The starting design is a 77-residue helical minibinder, modelled against an Rrf2 family transcriptional regulator (possibly just one domain of it).

Target: MKLNAFGDVCLRTLMLLGAEPDRQMTGREIADAVGIPYNHVSKAVLELKRRGALEVSRGRTGGARITPVGLGLSVGRLLRDLDTQPDIVDCTGSGSDGGRPCPLLAGCRLRSALARAREAFYAELDDTTVAELTGPAATPFPSGPTALPLPTVR

Starting design: SLEEEMEELADFFGDMPESEIMNFNVDNEREAVFMIAVTERKIRKLKRAGKGNSDEVKRLKRRLAEFRRLRREYRAQ

Folding the sequences together gives this model.
């Protein structure tokens, strides 16, 4: 299972800014540091600012920095909120025009099991905050999130 | 207002490259308003640099019209 692409960009931006919460970074610096195209980073900044997780200062010496709200964000809630795919499999055919219902089971026990697994994934992260992953007491990650797939730029 | 907020964010992102403006996929009204601000700022900067009749400004004006149309479409939803 891979993260939603936009959720991944948002989380990487938060992890970057949360690693140095007193630092302000330009949009260019953020894009270069996370290795993600400028327009994808701009979308992430718009969303994180709407949530109050970032503040932005204007001018040549300005930048974005993480707020206490951003440091306190639940990783699980954030990723769940940004998840636009309600089902892992299309058991009802509603995800495609003219598709047919899954013939396997009445009520589709597979769909229910996968929904519980998806919720368990987010629930595991509900108690994890950005601050816990990036603050002075954070446990170092062996490789960090650079191994996660990036959204395809087109 | 939304326009004022997005103008502040456009100022933060500064001079976005033309390629990023052309490739931006607008997914909601907030993004459309943001890209209107970004594109208008870039056109103004090019005009102040004496490049107001450039092919780049012509392309940016066409893209700006697309963002304004998208804003109207998302606002109507």
């Amino acid at each position: 299972m891979k993260l939603n692409a936009f959720g991944d960009v948002c989380l990487r931006t938060l992890m970057l800014l949360g690693a140095e919460p007193d630092r302000q970074m330009t949009g260019r610096e953020i894009a270069d540091a996370v290795g993600i195209p400028y327009n994808h980073v701009s979308k992430a900044v718009l969303e994180l600012k709407r949530r109050g997780a970032l503040e932005v200062s204007r001018g040549r010496t300005g930048g974005a920095r993480i707020t206490p709200v951003g440091l306190g964000l639940s990783v699980g809630r954030l990723l769940r909120d940004l998840d636009t795919q309600p089902d892992i499999v299309d058991c009802t055919g509603s995800g495609s025009d003219g598709g047919r219902p899954c013939p396997l089971l009445a009520g589709c026990r597979l769909r229910s099991a996968l929904a519980r697994a998806r919720e368990a994934f987010y629930a595991e992260l509900d108690d994890t905050t950005v601050a816990e992953l990036t603050g002075p007491a954070a446990t170092p990650f062996p490789s960090g999130p650079t191994a996660l797939p990036l959204p395809t730029v087109r | 207002s939304l326009e004022e907020e997005m103008e502040e964010l456009a100022d933060f992102f500064g001079d976005m490259p033309e390629s990023e403006i052309m490739n931006f996929n607008v997914d909601n009204e907030r993004e459309a308003v943001f890209m209107i601000a970004v594109t208008e700022r870039k056109i103004r900067k090019l005009k102040r640099a004496g490049k107001g009749n450039s092919d780049e400004v012509k392309r940016l004006k066409r893209r700006l019209a697309e963002f304004r149309r998208l804003r109207r479409e998302y606002r109507a939803q």

The binder's first helix lies across the target's helix and strand residues, with L9, F12 and F13 supplying hydrophobic contact. The binder's short second helix, the loop after it and its third helix follow the target helix bearing Y38, N39, K43 and L46. All structures and binding effects here are computed, and however plausible, none has been measured.

## Candidate 1: R30G/E31Q

Both mutations fall in the binder's third helix, where R30 hydrogen-bonds to the backbone of target L46 and rests against target R50, while E31 forms a salt bridge with target K43. The result is a predicted loss. G30 makes no lasting contact, and Q31 still touches K43 but lacks the charge to pair with it. Either could be responsible, and glycine may also weaken the helix.

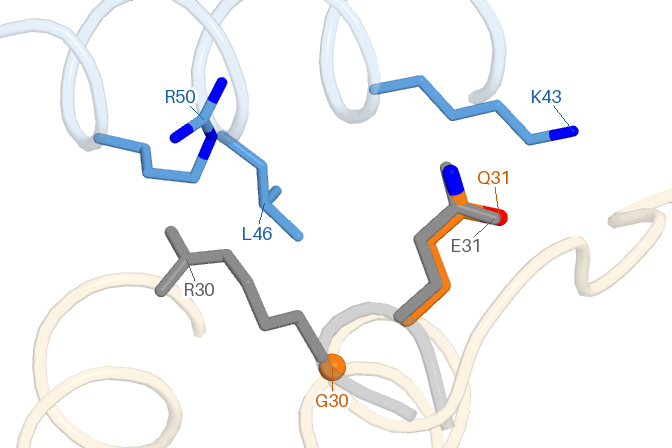
R30G/E31Q near target K43, L46 and R50, with old side chains gray, new ones orange and target residues blue. Each close-up shows one of several predicted models, with close polar atoms joined by dashes; the discussion ignores those that don't recur across predictions.

## Candidate 2: R30K

Here only binder R30 changes, keeping a positive charge beside target L46 and R50. The predicted loss is large, and the binder can no longer be placed reliably. Charge alone seems insufficient: arginine's flat guanidinium may offer a hydrogen-bonding geometry that lysine lacks. Why lysine fares worse than the glycine-containing pair is unclear.

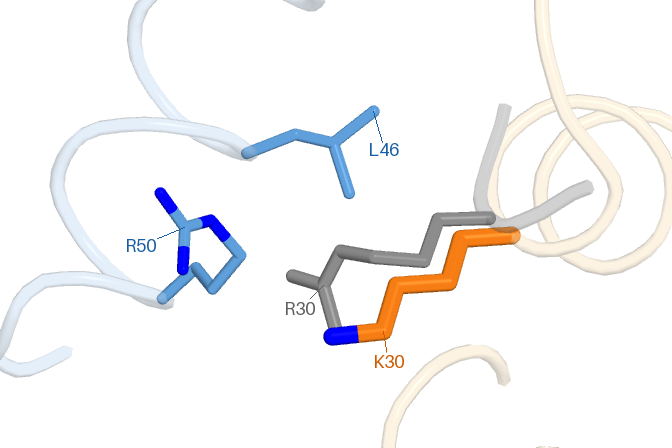
R30K beside target L46 and R50.

## Candidate 3: E20H/F24Y

Binder E20, in the second helix, touches target Y38 and N39 and hydrogen-bonds to the N39 backbone. F24, in the following loop, lies against target N39 and K43. Changing both brings a large predicted loss. With no trustworthy model of the complex, the lost acid and the added hydroxyl cannot be judged separately.

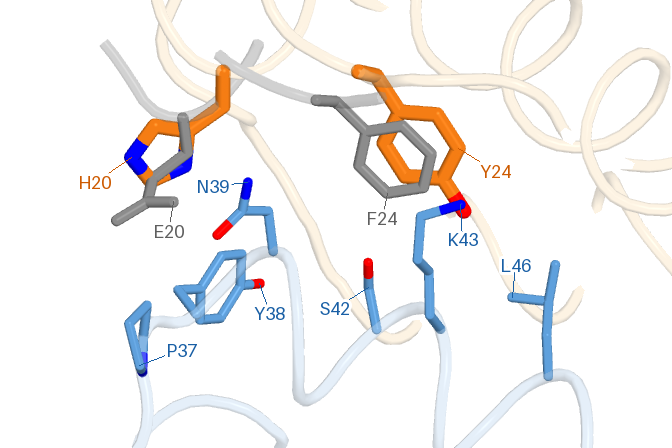
E20H/F24Y near target Y38, N39, S42 and K43.

## Candidate 4: E20R

This reverses the charge of binder E20, the neighbor of target Y38 and N39. Again the predicted loss is large, and the binding mode becomes uncertain. Target R28 is nearby and might repel an arginine, though that is only a guess about this particular baseline.

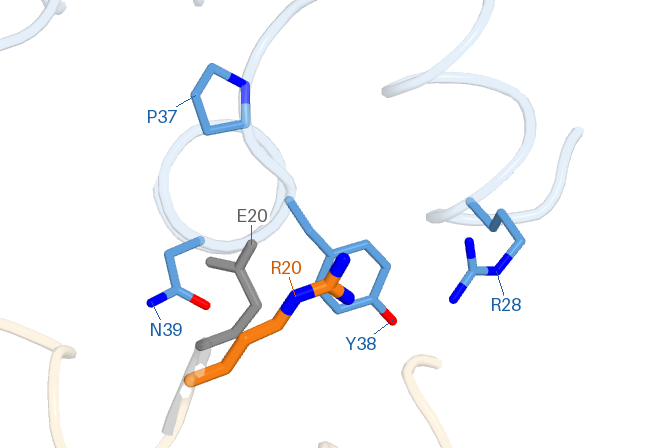
E20R near target R28, Y38 and N39.

## Candidate 5: E73M

Binder E73 sits in the fourth helix and has no persistent contact with the target. Predicted binding is essentially unchanged, so the baseline stays. Methionine makes no contact either, and presumably has no target surface to bury itself against.

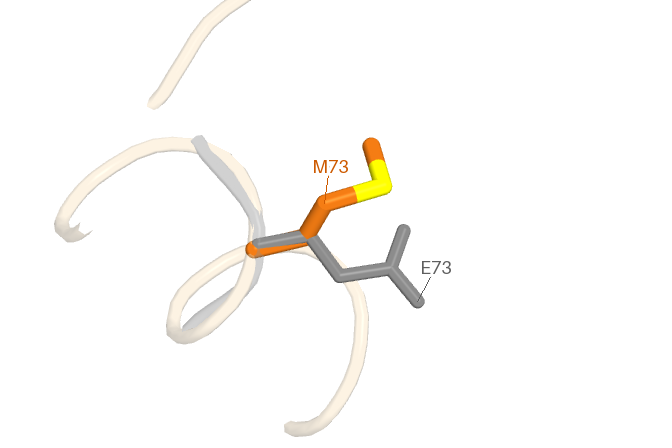
E73M, with no target residue close enough to show.

## Candidate 6: F12M/N25D

Binder F12, in the first helix, fills a patch formed by target T26, G27, V56, G63 and A64. Binder N25, in a loop, hydrogen-bonds to target K43 through its backbone. The pair gives a predicted gain and becomes the baseline.

M12 occupies much the same patch, adds target V45 and makes a backbone-to-backbone hydrogen bond with target G27, while binder F13 loses its bond to target Y38. D25 keeps the K43 bond. A flexible methionine might fit better, or the new acid might suit the nearby lysine; this candidate cannot distinguish the two.

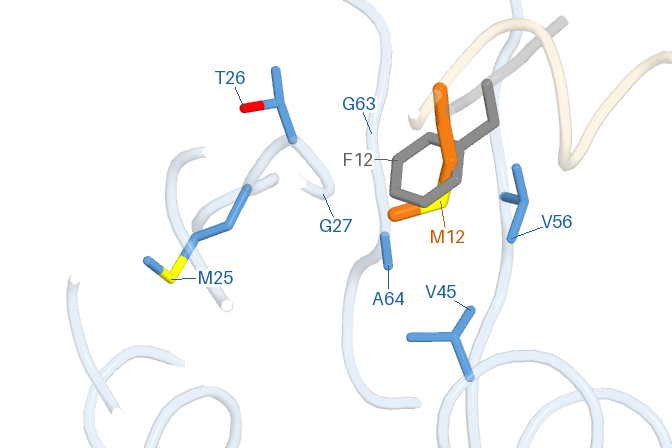
F12M among target T26, G27, V45, V56, G63 and A64.

## Candidate 7: V33E

Binder V33 belongs to the third helix but makes no regular target contact. Glutamate produces a predicted gain and is carried forward. E33 doesn't engage the target either. Elsewhere, binder D15 gains a hydrogen bond to target Y38, binder E5 keeps only a plain contact with target K49, and binder L9 leaves target V56. The benefit may be indirect, perhaps through better helix propensity or charge balance.

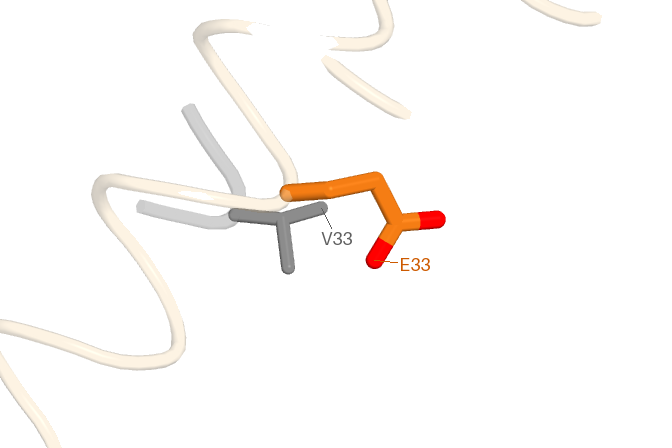
V33E, with no target residue within drawing range.

## Candidate 8: E8M

In the first helix, binder E8 lies against R58 on a target loop. Methionine comes out as a predicted loss. It touches target V56 instead, and binder F13 and D15 lose interactions with target Y38, although binder E5 recovers its salt bridge. An acid probably suits this spot between target K49 and R58 better than a hydrophobic group does.

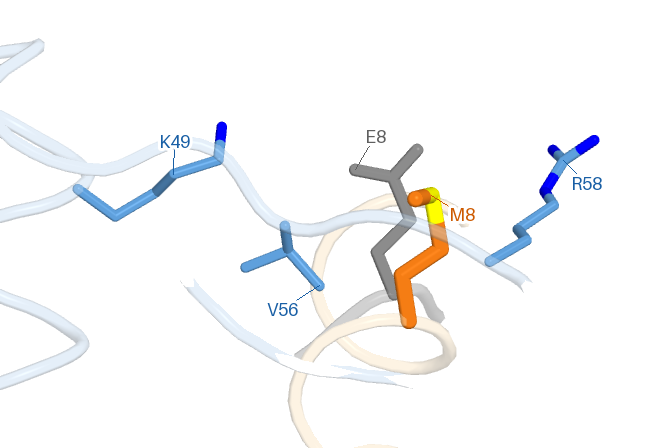
E8M near target K49, V56 and R58.

## Candidate 9: M6V/F13N

Two first-helix residues change: M6, which touches target L46, and F13, which nestles among target G27, Y38, V41, S42 and V45. A large predicted loss follows, with no dependable placement of the binder. A small polar asparagine would fill the phenylalanine's site poorly, but valine is also shorter than methionine and less comfortable in a helix, so both are suspects.

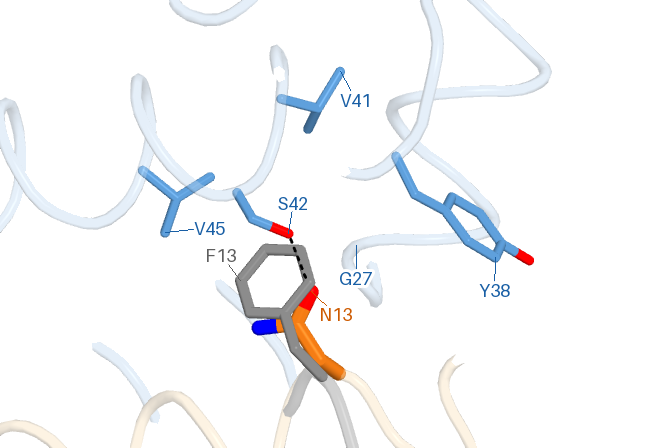
F13N among target G27, Y38, V41, S42 and V45.

## Candidate 10: F13Y

This adds just a hydroxyl to binder F13, in its site between target G27, Y38, V41, S42 and V45. That is enough for a large predicted loss, and the complex is no longer modelled with confidence. The site probably has little room or hydrogen-bonding capacity for a polar group, which would fit the asparagine result too.

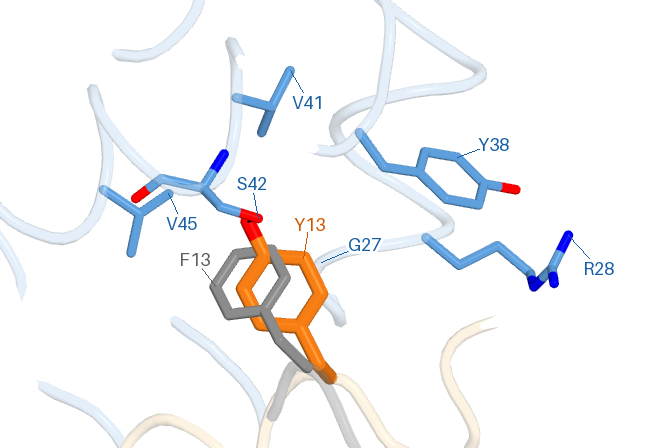
F13Y surrounded by target G27, R28, Y38, V41, S42 and V45.

## Candidate 11: E4D/G14S

Binder E4, early in the first helix, only grazes target R58, and G14, in the loop after that helix, only grazes target Y38. Together the mutations yield a predicted gain, and both join the baseline. Neither new residue holds a target contact, and binder D15 lies less closely against Y38. The contacts don't explain this gain.

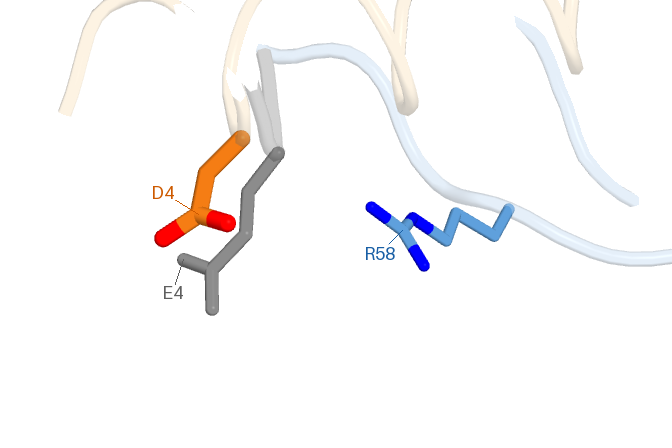
E4D near target R58.

## Candidate 12: M12F

Binder M12 currently touches target T26, V45, V56, G63 and A64, and this mutation restores the original phenylalanine. There is no appreciable predicted change, so methionine stays. F12 covers the same residues plus target G27, while binder E8 and D11 slip off target R58. The patch apparently accepts either large hydrophobic side chain. That hints that N25D mattered in candidate 6, although the background has since changed.

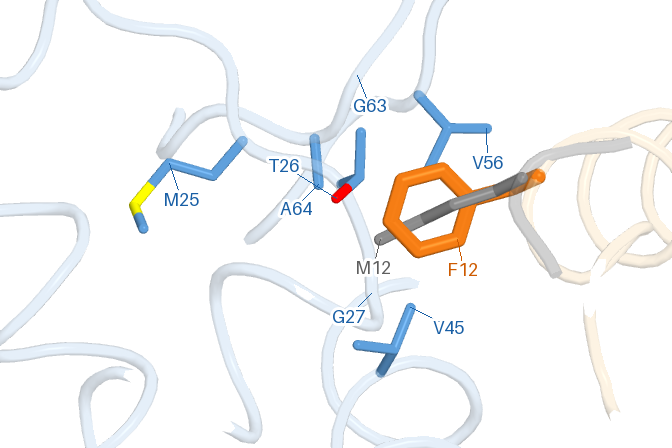
M12F among target T26, G27, V45, V56, G63 and A64.

## Candidate 13: N53D

Binder N53 is a loop residue away from the interface. The prediction stays level, and the mutation is not kept. D53 is equally out of contact, suggesting that extra negative charge doesn't help just anywhere.

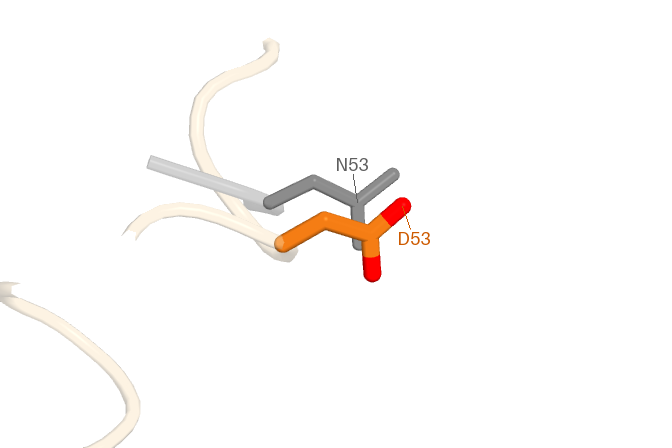
N53D, with no target residue nearby to draw.

## Candidate 14: E20R/D25E

On this baseline, binder E20 touches target Y38, and binder D25 bonds to target K43 through its backbone. The two mutations amount to neither a predicted gain nor a loss, and the baseline holds.

R20 touches target N39 and bonds to it through its own backbone, E25 preserves the K43 bond, and binder M16 gains a backbone bond to Y38. E20R alone was very costly in candidate 4, so its effect seems to depend on context. Either D25E or the intervening mutations could be cushioning it.

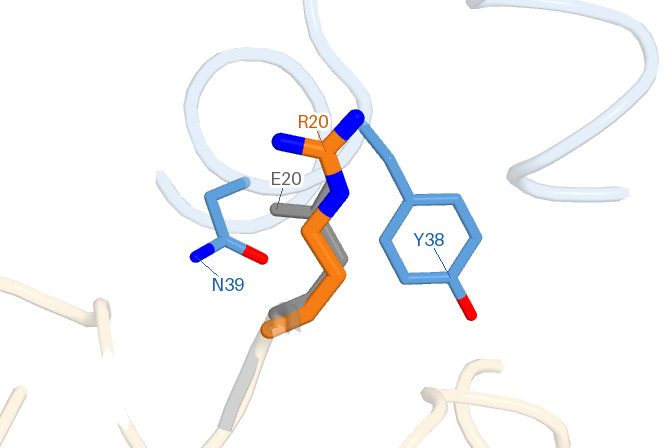
E20R beside target Y38 and N39.

## Candidate 15: E7V/D27S

Binder E7, in the first helix, brushes target R58, while loop residue D27 forms a salt bridge with target K43. Removing both acids leads to a predicted loss. V7 still just brushes R58, S27 scarcely reaches K43, and binder D11 loses its hold on target R58 and G59. The missing salt bridge is a plausible cause, but valine could also be disturbing the first helix.

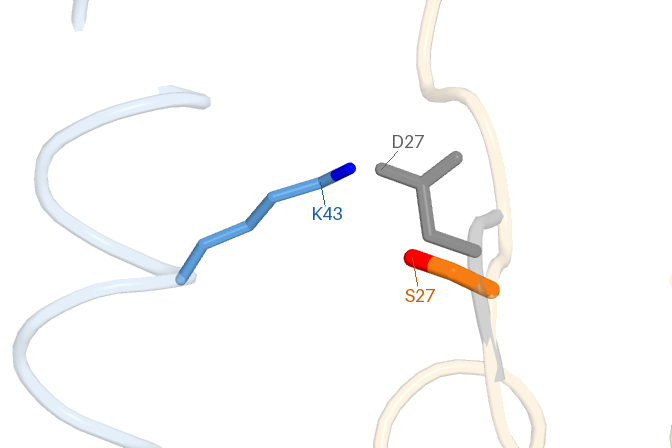
D27S beside target K43.

## Candidate 16: M6Y/D27W

Aromatics replace binder M6, which touches target L46, and binder D27, the partner of target K43. This time the predicted loss is large. Y6 still meets L46, but W27 makes only glancing contact with K43. Binder R30 trades its L46 backbone bond for a salt bridge with target E47, and binder E5 leaves target K49. Crowding near L46 may compound the loss of the acid, though neither mutation is tested alone.

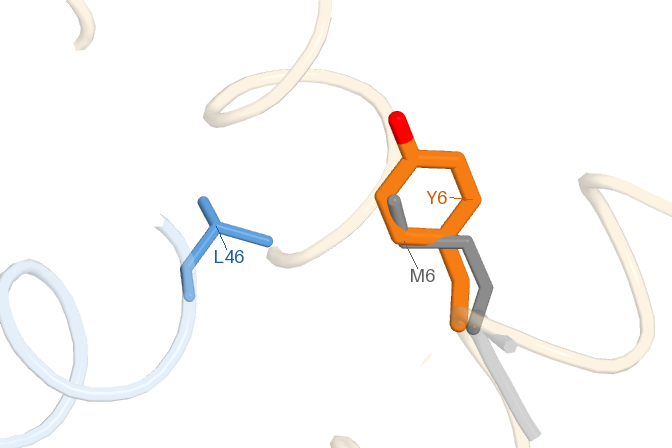
M6Y beside target L46.

## Candidate 17: P17T

Binder P17 sits in the loop before the second helix, against target Y38. Threonine delivers a predicted gain and enters the baseline. T17 itself only skims target R28, but binder D15 now touches that arginine and binder E20 forms a salt bridge with it. Removing proline's backbone constraint probably lets the neighboring acids turn toward R28.

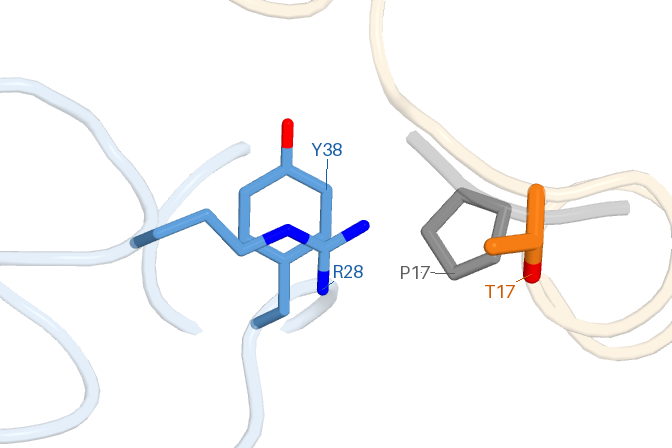
P17T near target R28 and Y38.

## Candidate 18: D11N

Binder D11, in the first helix, rests against target R58 and hydrogen-bonds to the backbone of target G59. The neutral amide makes little predicted difference and is not adopted. N11 keeps the G59 bond and gives up R58, which forms a salt bridge with binder E8. That exchange may cover for the missing charge.

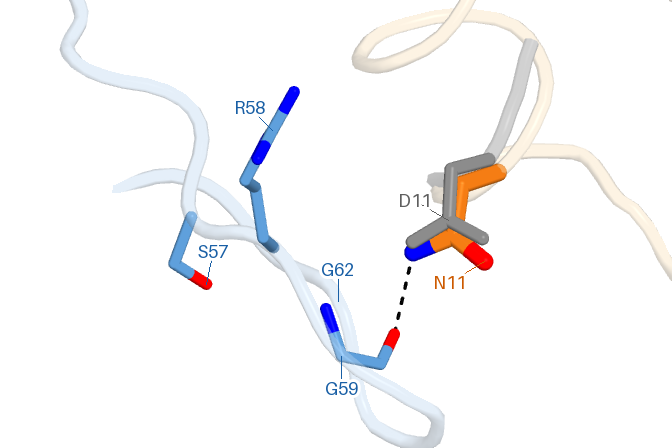
D11N near target S57, R58, G59 and G62.

## Candidate 19: E5P/F24Y

Binder E5, near the start of the first helix, touches target K49, and binder F24 lies against target N39 and K43. Predicted binding is about even with the baseline, which is retained. P5 hardly reaches K49, Y24 keeps both contacts, and binder F13 picks up target V41. Proline is often tolerated near a helix's start. The tolerance of tyrosine points toward E20H as the trouble in candidate 3, though on a different background.

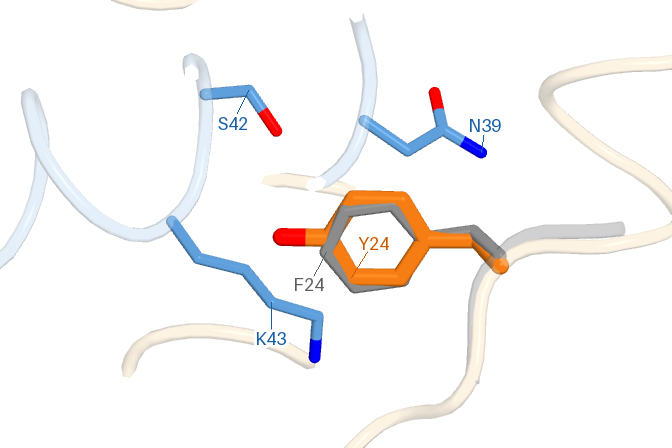
F24Y beside target N39, S42 and K43.

## What this target wants

The best design is candidate 17, which carries E4D/F12M/G14S/P17T/N25D/V33E and shows a large predicted gain over the start, with a confidently modelled interface.

Final design: SLEDEMEELADMFSDMTESEIMNFDVDNEREAEFMIAVTERKIRKLKRAGKGNSDEVKRLKRRLAEFRRLRREYRAQ

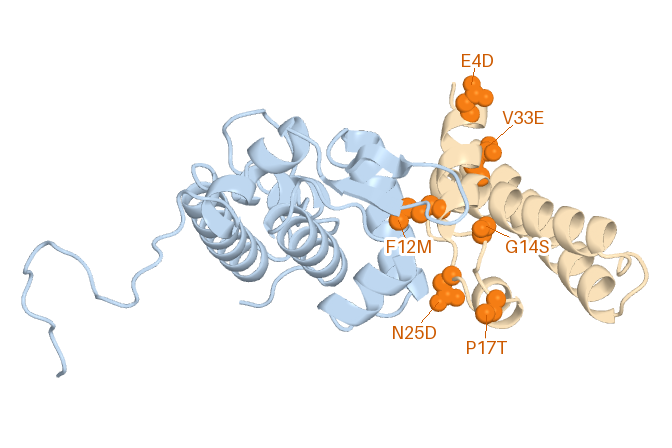
The final complex, with the target pale blue, the binder pale orange and side chains that differ from the start as orange spheres.

The predictions favor a hydrophobic center on the binder's first helix. Position 13 wants phenylalanine against target G27, Y38, S42 and V45, while position 12 takes methionine or phenylalanine over target V56, G63 and A64. Binder L9 and F34 cover target L46, though neither was varied. Position 24 appears to accept phenylalanine or tyrosine.

Around that center, they favor acids facing the target's basic residues: binder E8 between K49 and R58, D15 and E20 at R28, and D27 and E31 at K43. The evidence for D27 and E31 comes only from paired mutations, D15 was never varied, and the need for E20 depends on context. Threonine is preferred to proline at binder position 17, seemingly because it lets the loop engage R28. Binder position 30 calls for arginine, which reaches the backbone of target L46, and position 11 for a side chain that can hydrogen-bond to target G59. V33E and E4D/G14S are worth keeping, although their predicted benefit has no clear contact explanation.

On the binder, the predictions argue against polar groups at position 13, lysine or glycine at 30, methionine at 8, and paired changes that take the acid away from 27, especially with bulky aromatics at both 6 and 27.